The binder covers a patch of β-strand, helix and adjoining loops on a plant glucosamine 6-phosphate N-acetyltransferase. It is a nanobody, numbered sequentially along its chain rather than by an antibody scheme. All structures and outcomes here are computed, not measured, and real binding may differ.

Target: MSKRKDTYKVVVIEDLDKGSIIATATLVVELKFIRGCSKCGHIEDVVVDSTYRGLRLGLRIIEALMKAAEEAGCYKVILDCSEENVPFYEKCGLIKKEVQCVRYL

Starting binder: QVQLQESGGGLVQAGGSLRLTCALSERSSNIYLLGWFRQPPGKEREFVASLYWSDGETHYTDSVKGRFTISRDNAENTLYLQMNSLKTEDTAVYYCAALVLSSASSPNFKLYWGQGTQVTVSS

At the start, the binder's CDR3 runs along target residues K9 to L16, while CDR1, CDR2 and part of the framework gather around target G54, L55 and R60. Each variant is made from the running best, and every substitution is in the binder.

## S105E

S105E is predicted to be binding-neutral. Neither serine nor glutamate at this CDR3 position keeps a steady contact with the target, so the new charge has no evident partner. Nearby, binder P107 loses target V11 and binder N108 loses its hydrogen bond to the target V12 backbone, at no apparent cost. The starting design remains the running best.

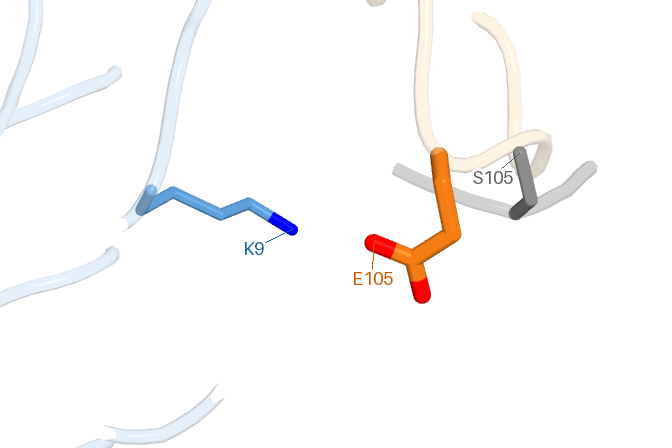
S105E near target K9, with the old side chain gray, the new one orange and the target's residues blue. In every panel, a dashed line is a polar contact in that particular model; the text counts only contacts that most of the models share.

## L111P

Here is the call for L111P: predicted binding is sharply down. In CDR3, L111 forms backbone hydrogen bonds with target E14 and L16 and rests against target D15, Y52 and L55. With proline, the binder cannot be placed reliably. Proline lacks a backbone NH and restricts the chain, which probably disrupts that pairing.

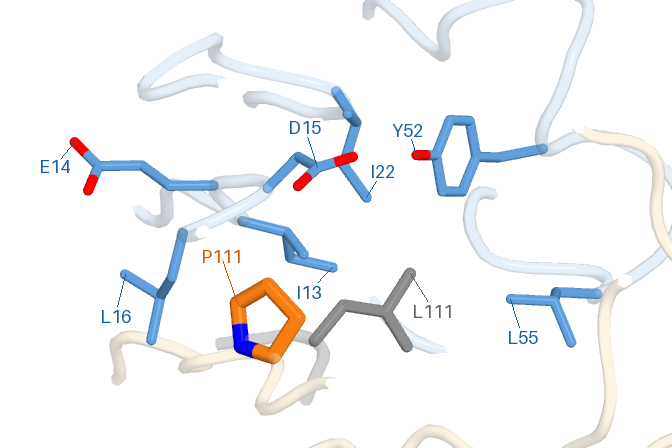
L111P with target E14, D15, L16, Y52 and L55.

## P107L

Next to the running best, the P107L variant is expected to bind the target better. The CDR3 proline touches target K9 and V11. Leucine keeps V11 and adds backbone hydrogen bonding with target V12, while binder N108 lets go of that residue. Restoring a backbone NH plausibly helps CDR3 pair with the target strand. Binder Y52 also gains a hydrogen bond to the target L55 backbone. This becomes the running best.

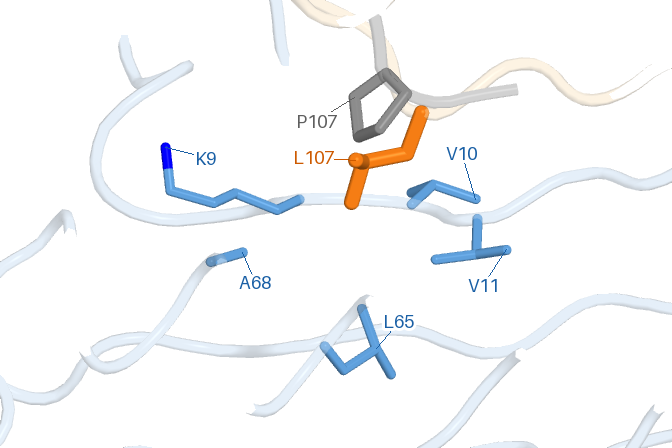
P107L with target K9, V10, V11, L65 and A68.

## S50I

S50I is a large predicted loss for binding. In CDR2, serine hydrogen-bonds to the target G54 backbone, whereas isoleucine leans on target L55. The neighbours suffer too: binder Y52 loses its hydrogen bond to target L55, binder E57 its salt bridge with target R56, and binder H59 its contact with target G54. A small polar side chain seems necessary for CDR2 to sit close here.

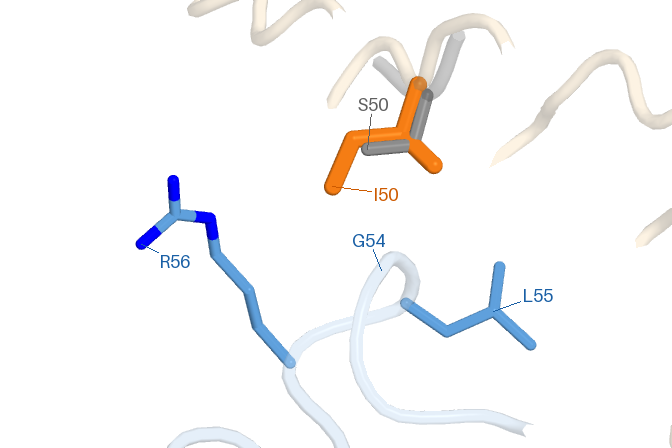
S50I with target G54, L55 and R56.

## L111N

The call for L111N is that predicted binding is far down. No dependable pose emerges to replace the one anchored by leucine. Asparagine, unlike proline, retains its backbone NH, so the side chain evidently matters as well. A polar amide is probably a poor substitute for leucine against target Y52 and L55.

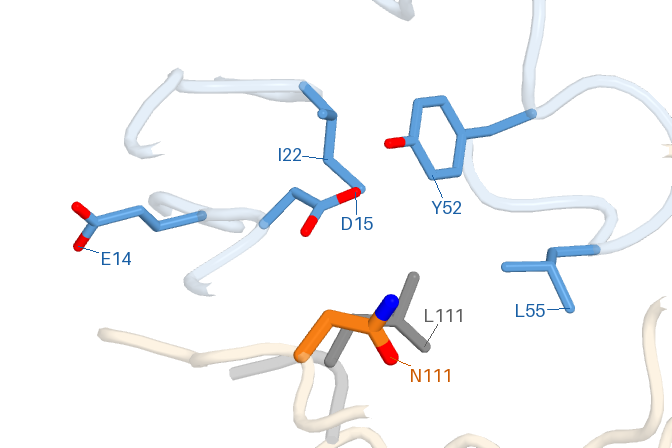
L111N with target E14, D15, I22, Y52 and L55.

## L111K

Next to the running best, the L111K variant binds the target worse in the model. Lysine gives up leucine's backbone pairing and hydrophobic contacts, instead forming salt bridges with target D15 and D17 and a backbone hydrogen bond to D17. The pose shifts: binder Y32 reaches the backbone of target L55 and R56, but framework R45 loses its salt bridge with target D17. The new charge pairs apparently do not repay what is lost.

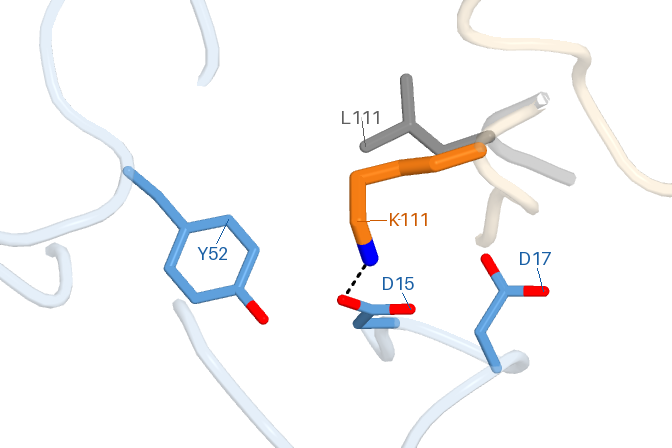
L111K with target D15, D17 and Y52, with the old binder laid onto the new pose.

## Y52Q, L107E and Y112V

Together, Y52Q, L107E and Y112V are a predicted loss for binding. In CDR2, Q52 hydrogen-bonds to target R60 but gives up tyrosine's contacts with target L55 and R56. In CDR3, E107 touches target K9, loses leucine's hold on target V11 and V12, and brings its negative charge near target E71. Binder V112 only grazes target L16, which tyrosine lay against. Any of these could contribute.

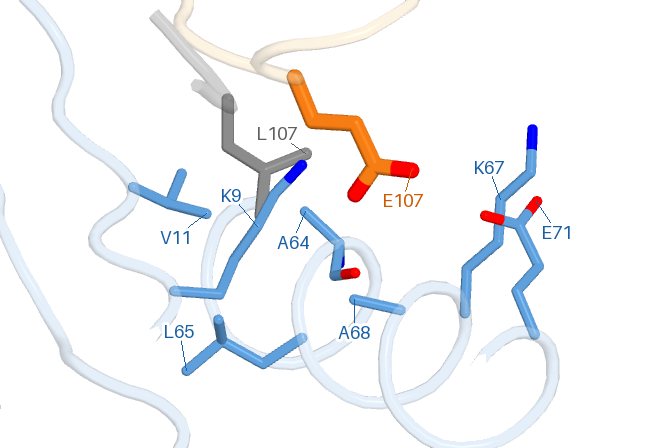
L107E with target K9, V11, A68 and E71.

## L33I, Y52R and E57D

Here is the call for L33I, Y52R and E57D: predicted binding is up. In CDR1, I33 keeps leucine's contact with target L55, and in CDR2, D57 keeps the salt bridge with target R56. Binder R52 drops tyrosine's contacts and sits near that same positive R56, which hardly explains a gain. The benefit may be indirect, since binder L107 now reaches target K9 and A64, and binder F109 reaches target R60. All three substitutions enter the running best, with none singled out.

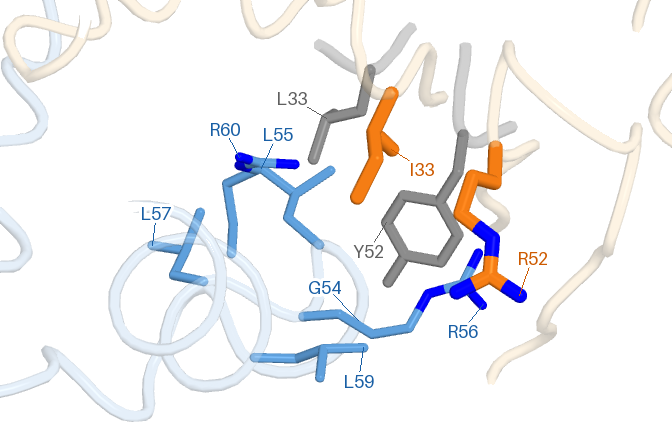
Y52R and L33I with target G54, L55, R56 and R60.

## I31L, S105E and N108L

Next to the running best, the variant with I31L, S105E and N108L is expected to bind worse. Position 31 in CDR1 and position 105 in CDR3 have no lasting target contact before or after. Binder L108 settles against target V12, which asparagine only brushed, but binder L107 loses target K9 and A64. That loosening may matter, though the contacts do not show which substitution causes it.

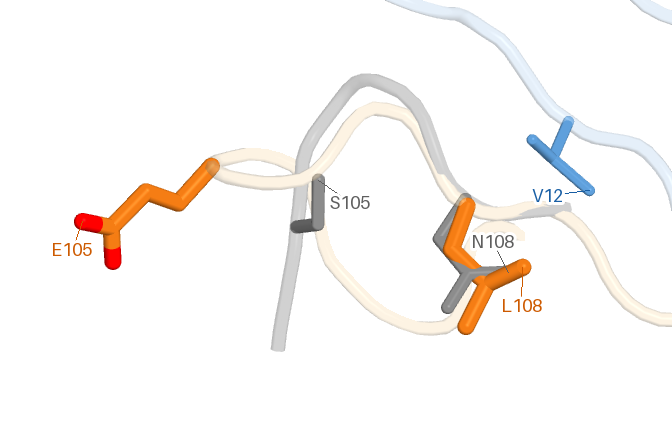
N108L and S105E, with target V12.

## R52Y, S103D and K110P

R52Y, S103D and K110P add up to a large predicted loss for binding. The restored CDR2 tyrosine lies against target R60, and CDR3 position 103 stays out of contact. Binder P110 touches target L16 as lysine did, but it sits between F109 and L111, both paired with the target backbone. Binder F109 loses target V11 and R60, and binder L107 loses target A64. Distortion by proline is a plausible cause, though it is not tested alone.

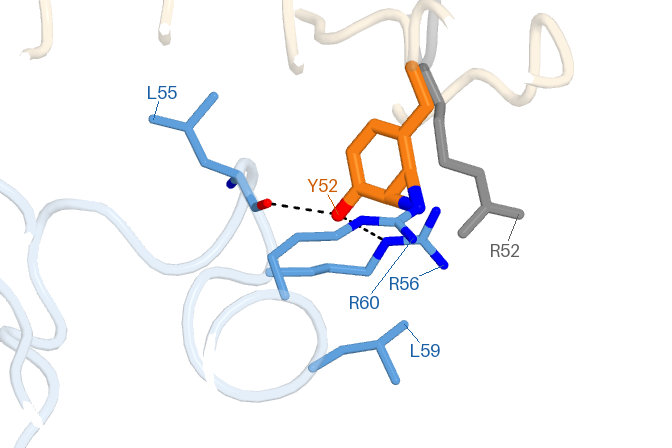
R52Y with target L55, R56, L59 and R60.

## K110H

For K110H, the call is that predicted binding is flat. Histidine rests on target L16 as lysine does, and binder L111 picks up target I22. This CDR3 position apparently does not need lysine's full positive charge. The running best keeps K110.

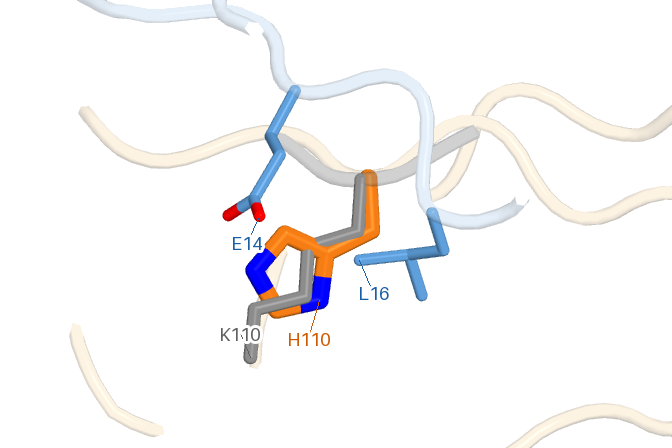
K110H with target E14 and L16.

## D57Y, N108R and L111R

Next to the running best, the variant with D57Y, N108R and L111R is modelled as binding far worse. In CDR2, Y57 trades the salt bridge with target R56 for packing against it and a hydrogen bond to target K91. In CDR3, R108 forms a salt bridge with target E14. Binder R111 still touches target Y52 and hydrogen-bonds to D17, but loses the pairing with target E14 and L16 and approaches the like-charged target K18. The pose shifts and the salt bridge from binder R45 breaks. The resemblance to L111K suggests that position 111 is at least partly responsible.

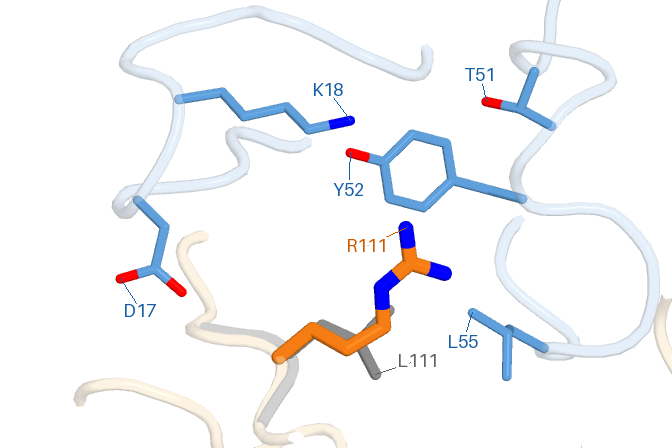
L111R with target D17, K18, Y52 and L55, with the old binder laid onto the new pose.

## R52K

R52K is a predicted loss for binding. Arginine at this CDR2 position sits near target R56, whereas lysine forms a salt bridge with target E63 and lies against the positive target R60. Binder I33 moves from target L55 to R60, and binder F109 loses R60. The charge is unchanged, so the difference probably lies in where it sits and how it disturbs neighbouring contacts.

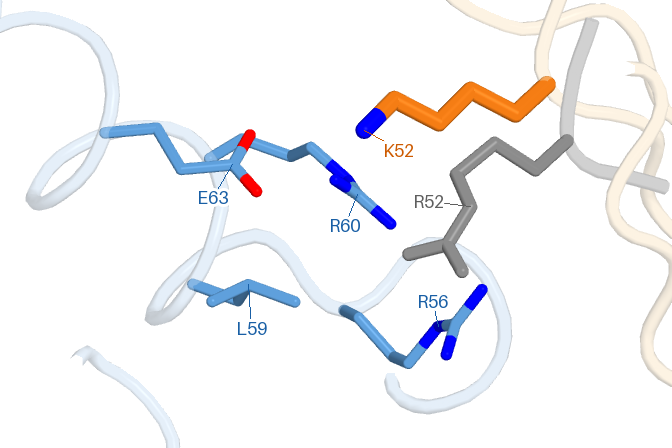
R52K with target R56, R60 and E63.

## Y32Q, S102E and N108L

Here is the call for Y32Q, S102E and N108L: predicted binding is up. In CDR1, Q32 keeps tyrosine's contact with target R60 and adds a hydrogen bond, as suits an amide beside arginine. CDR3 position 102 has no steady contact either way. Binder L108 lies against target V12, and binder L99 gains target L57, although binder L107 loses target A64. Q32 is an appealing explanation, since N108L also appears in an earlier losing variant, but it is not isolated. All three join the running best.

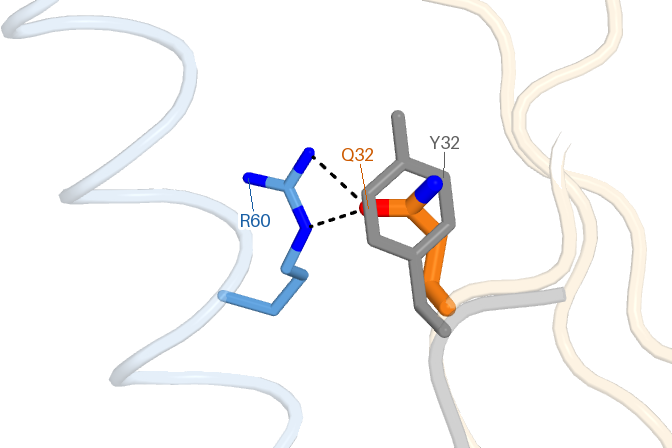
Y32Q with target R60.

## D57E, L99G and L111I

Next to the running best, the variant with D57E, L99G and L111I is predicted to bind far worse. Its placement is too uncertain to read contacts from. Glutamate at CDR2 position 57 pairs with target R56 in earlier designs, so suspicion falls on CDR3. Glycine removes the side chain that meets target I13 and L57, and isoleucine branches closer to the backbone than leucine, which may spoil the fit at 111. These effects cannot be separated.

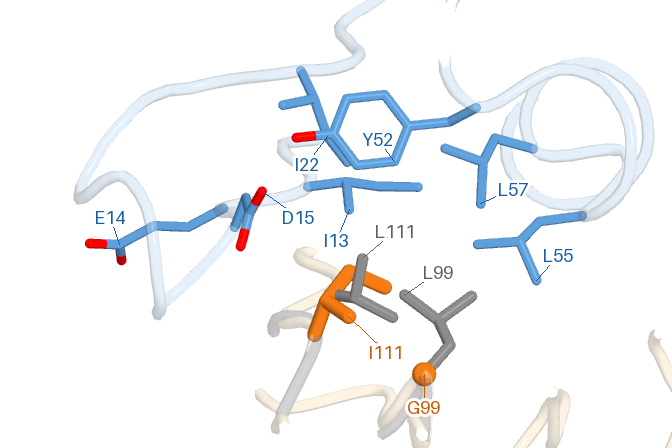
L111I and L99G with target I13, Y52, L55 and L57, with the variant laid onto the earlier design's pose.

## L108V

L108V is binding-neutral in the prediction. Both side chains at this CDR3 position touch target V12, so a smaller hydrophobic group seems sufficient. The running best keeps leucine.

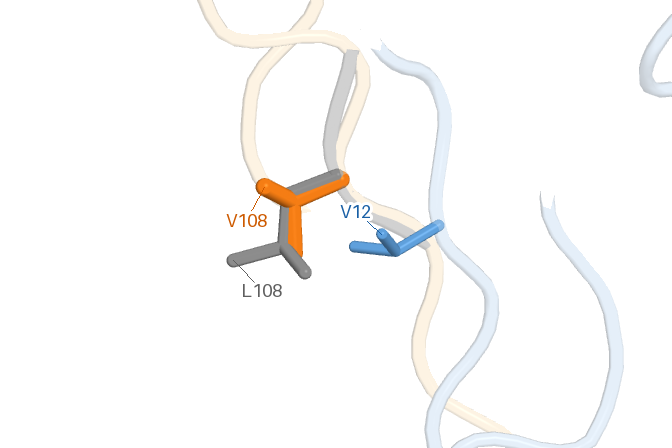
L108V with target V12.

## L107T, L108V and L111Y

The call for L107T, L108V and L111Y is that predicted binding is steeply down. The model finds no trustworthy arrangement for this CDR3 variant. L108V is neutral alone, which points toward the other substitutions. Threonine offers less hydrophobic surface than the leucine lying along target K9, V10 and V11, and tyrosine may be too bulky beside target Y52 and L55.

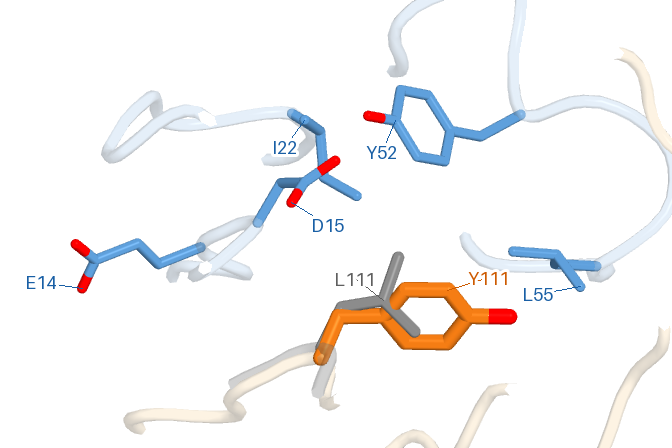
L111Y with target E14, D15, I22, Y52 and L55.

## The resulting design

The overall best carries Y32Q, L33I, Y52R, E57D, S102E, P107L and N108L. It is predicted to bind far better than the start, with a confidently modelled interface.

Final binder: QVQLQESGGGLVQAGGSLRLTCALSERSSNIQILGWFRQPPGKEREFVASLRWSDGDTHYTDSVKGRFTISRDNAENTLYLQMNSLKTEDTAVYYCAALVLESASSLLFKLYWGQGTQVTVSS

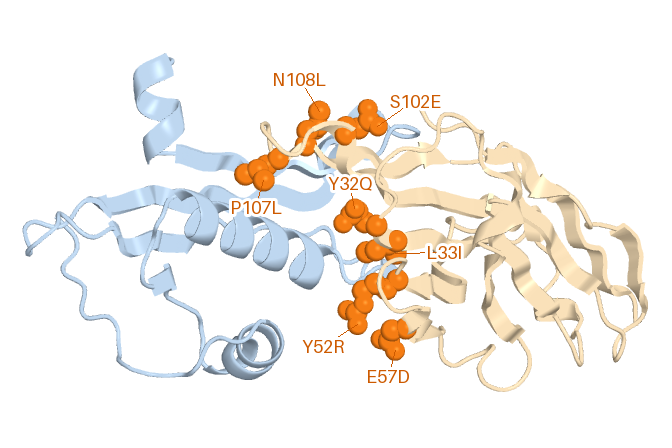
The whole final complex, with the target pale blue, the binder pale orange and the side chains that differ from the start as orange spheres.

## What this target wants

The predictions favor a CDR3 whose residues 107, 109 and 111 pair with the backbone of target V12, E14 and L16. Leucine at 111 is the clearest preference, as every variant replacing it fares worse. Leucine also beats proline at 107. Binder F109 and L99 supply hydrophobic contact around target I13, though neither is tested alone. Position 108 accepts leucine or valine, and 110 accepts lysine or histidine.

Around target G54 to R60, the favored design has a small hydrogen-bonding serine at binder position 50, an aliphatic residue at 33, an acid at 57 facing target R56, and glutamine at 32 facing target R60. At binder position 52, arginine outperforms lysine. Framework F37, R45, F47 and W113 complete the interface but are never varied.

The predictions argue against proline in the paired stretch of CDR3, a bulky hydrophobic residue at 50, and polar or charged residues at 111. They also discourage salt bridges gained at the expense of backbone pairing or hydrophobic contact.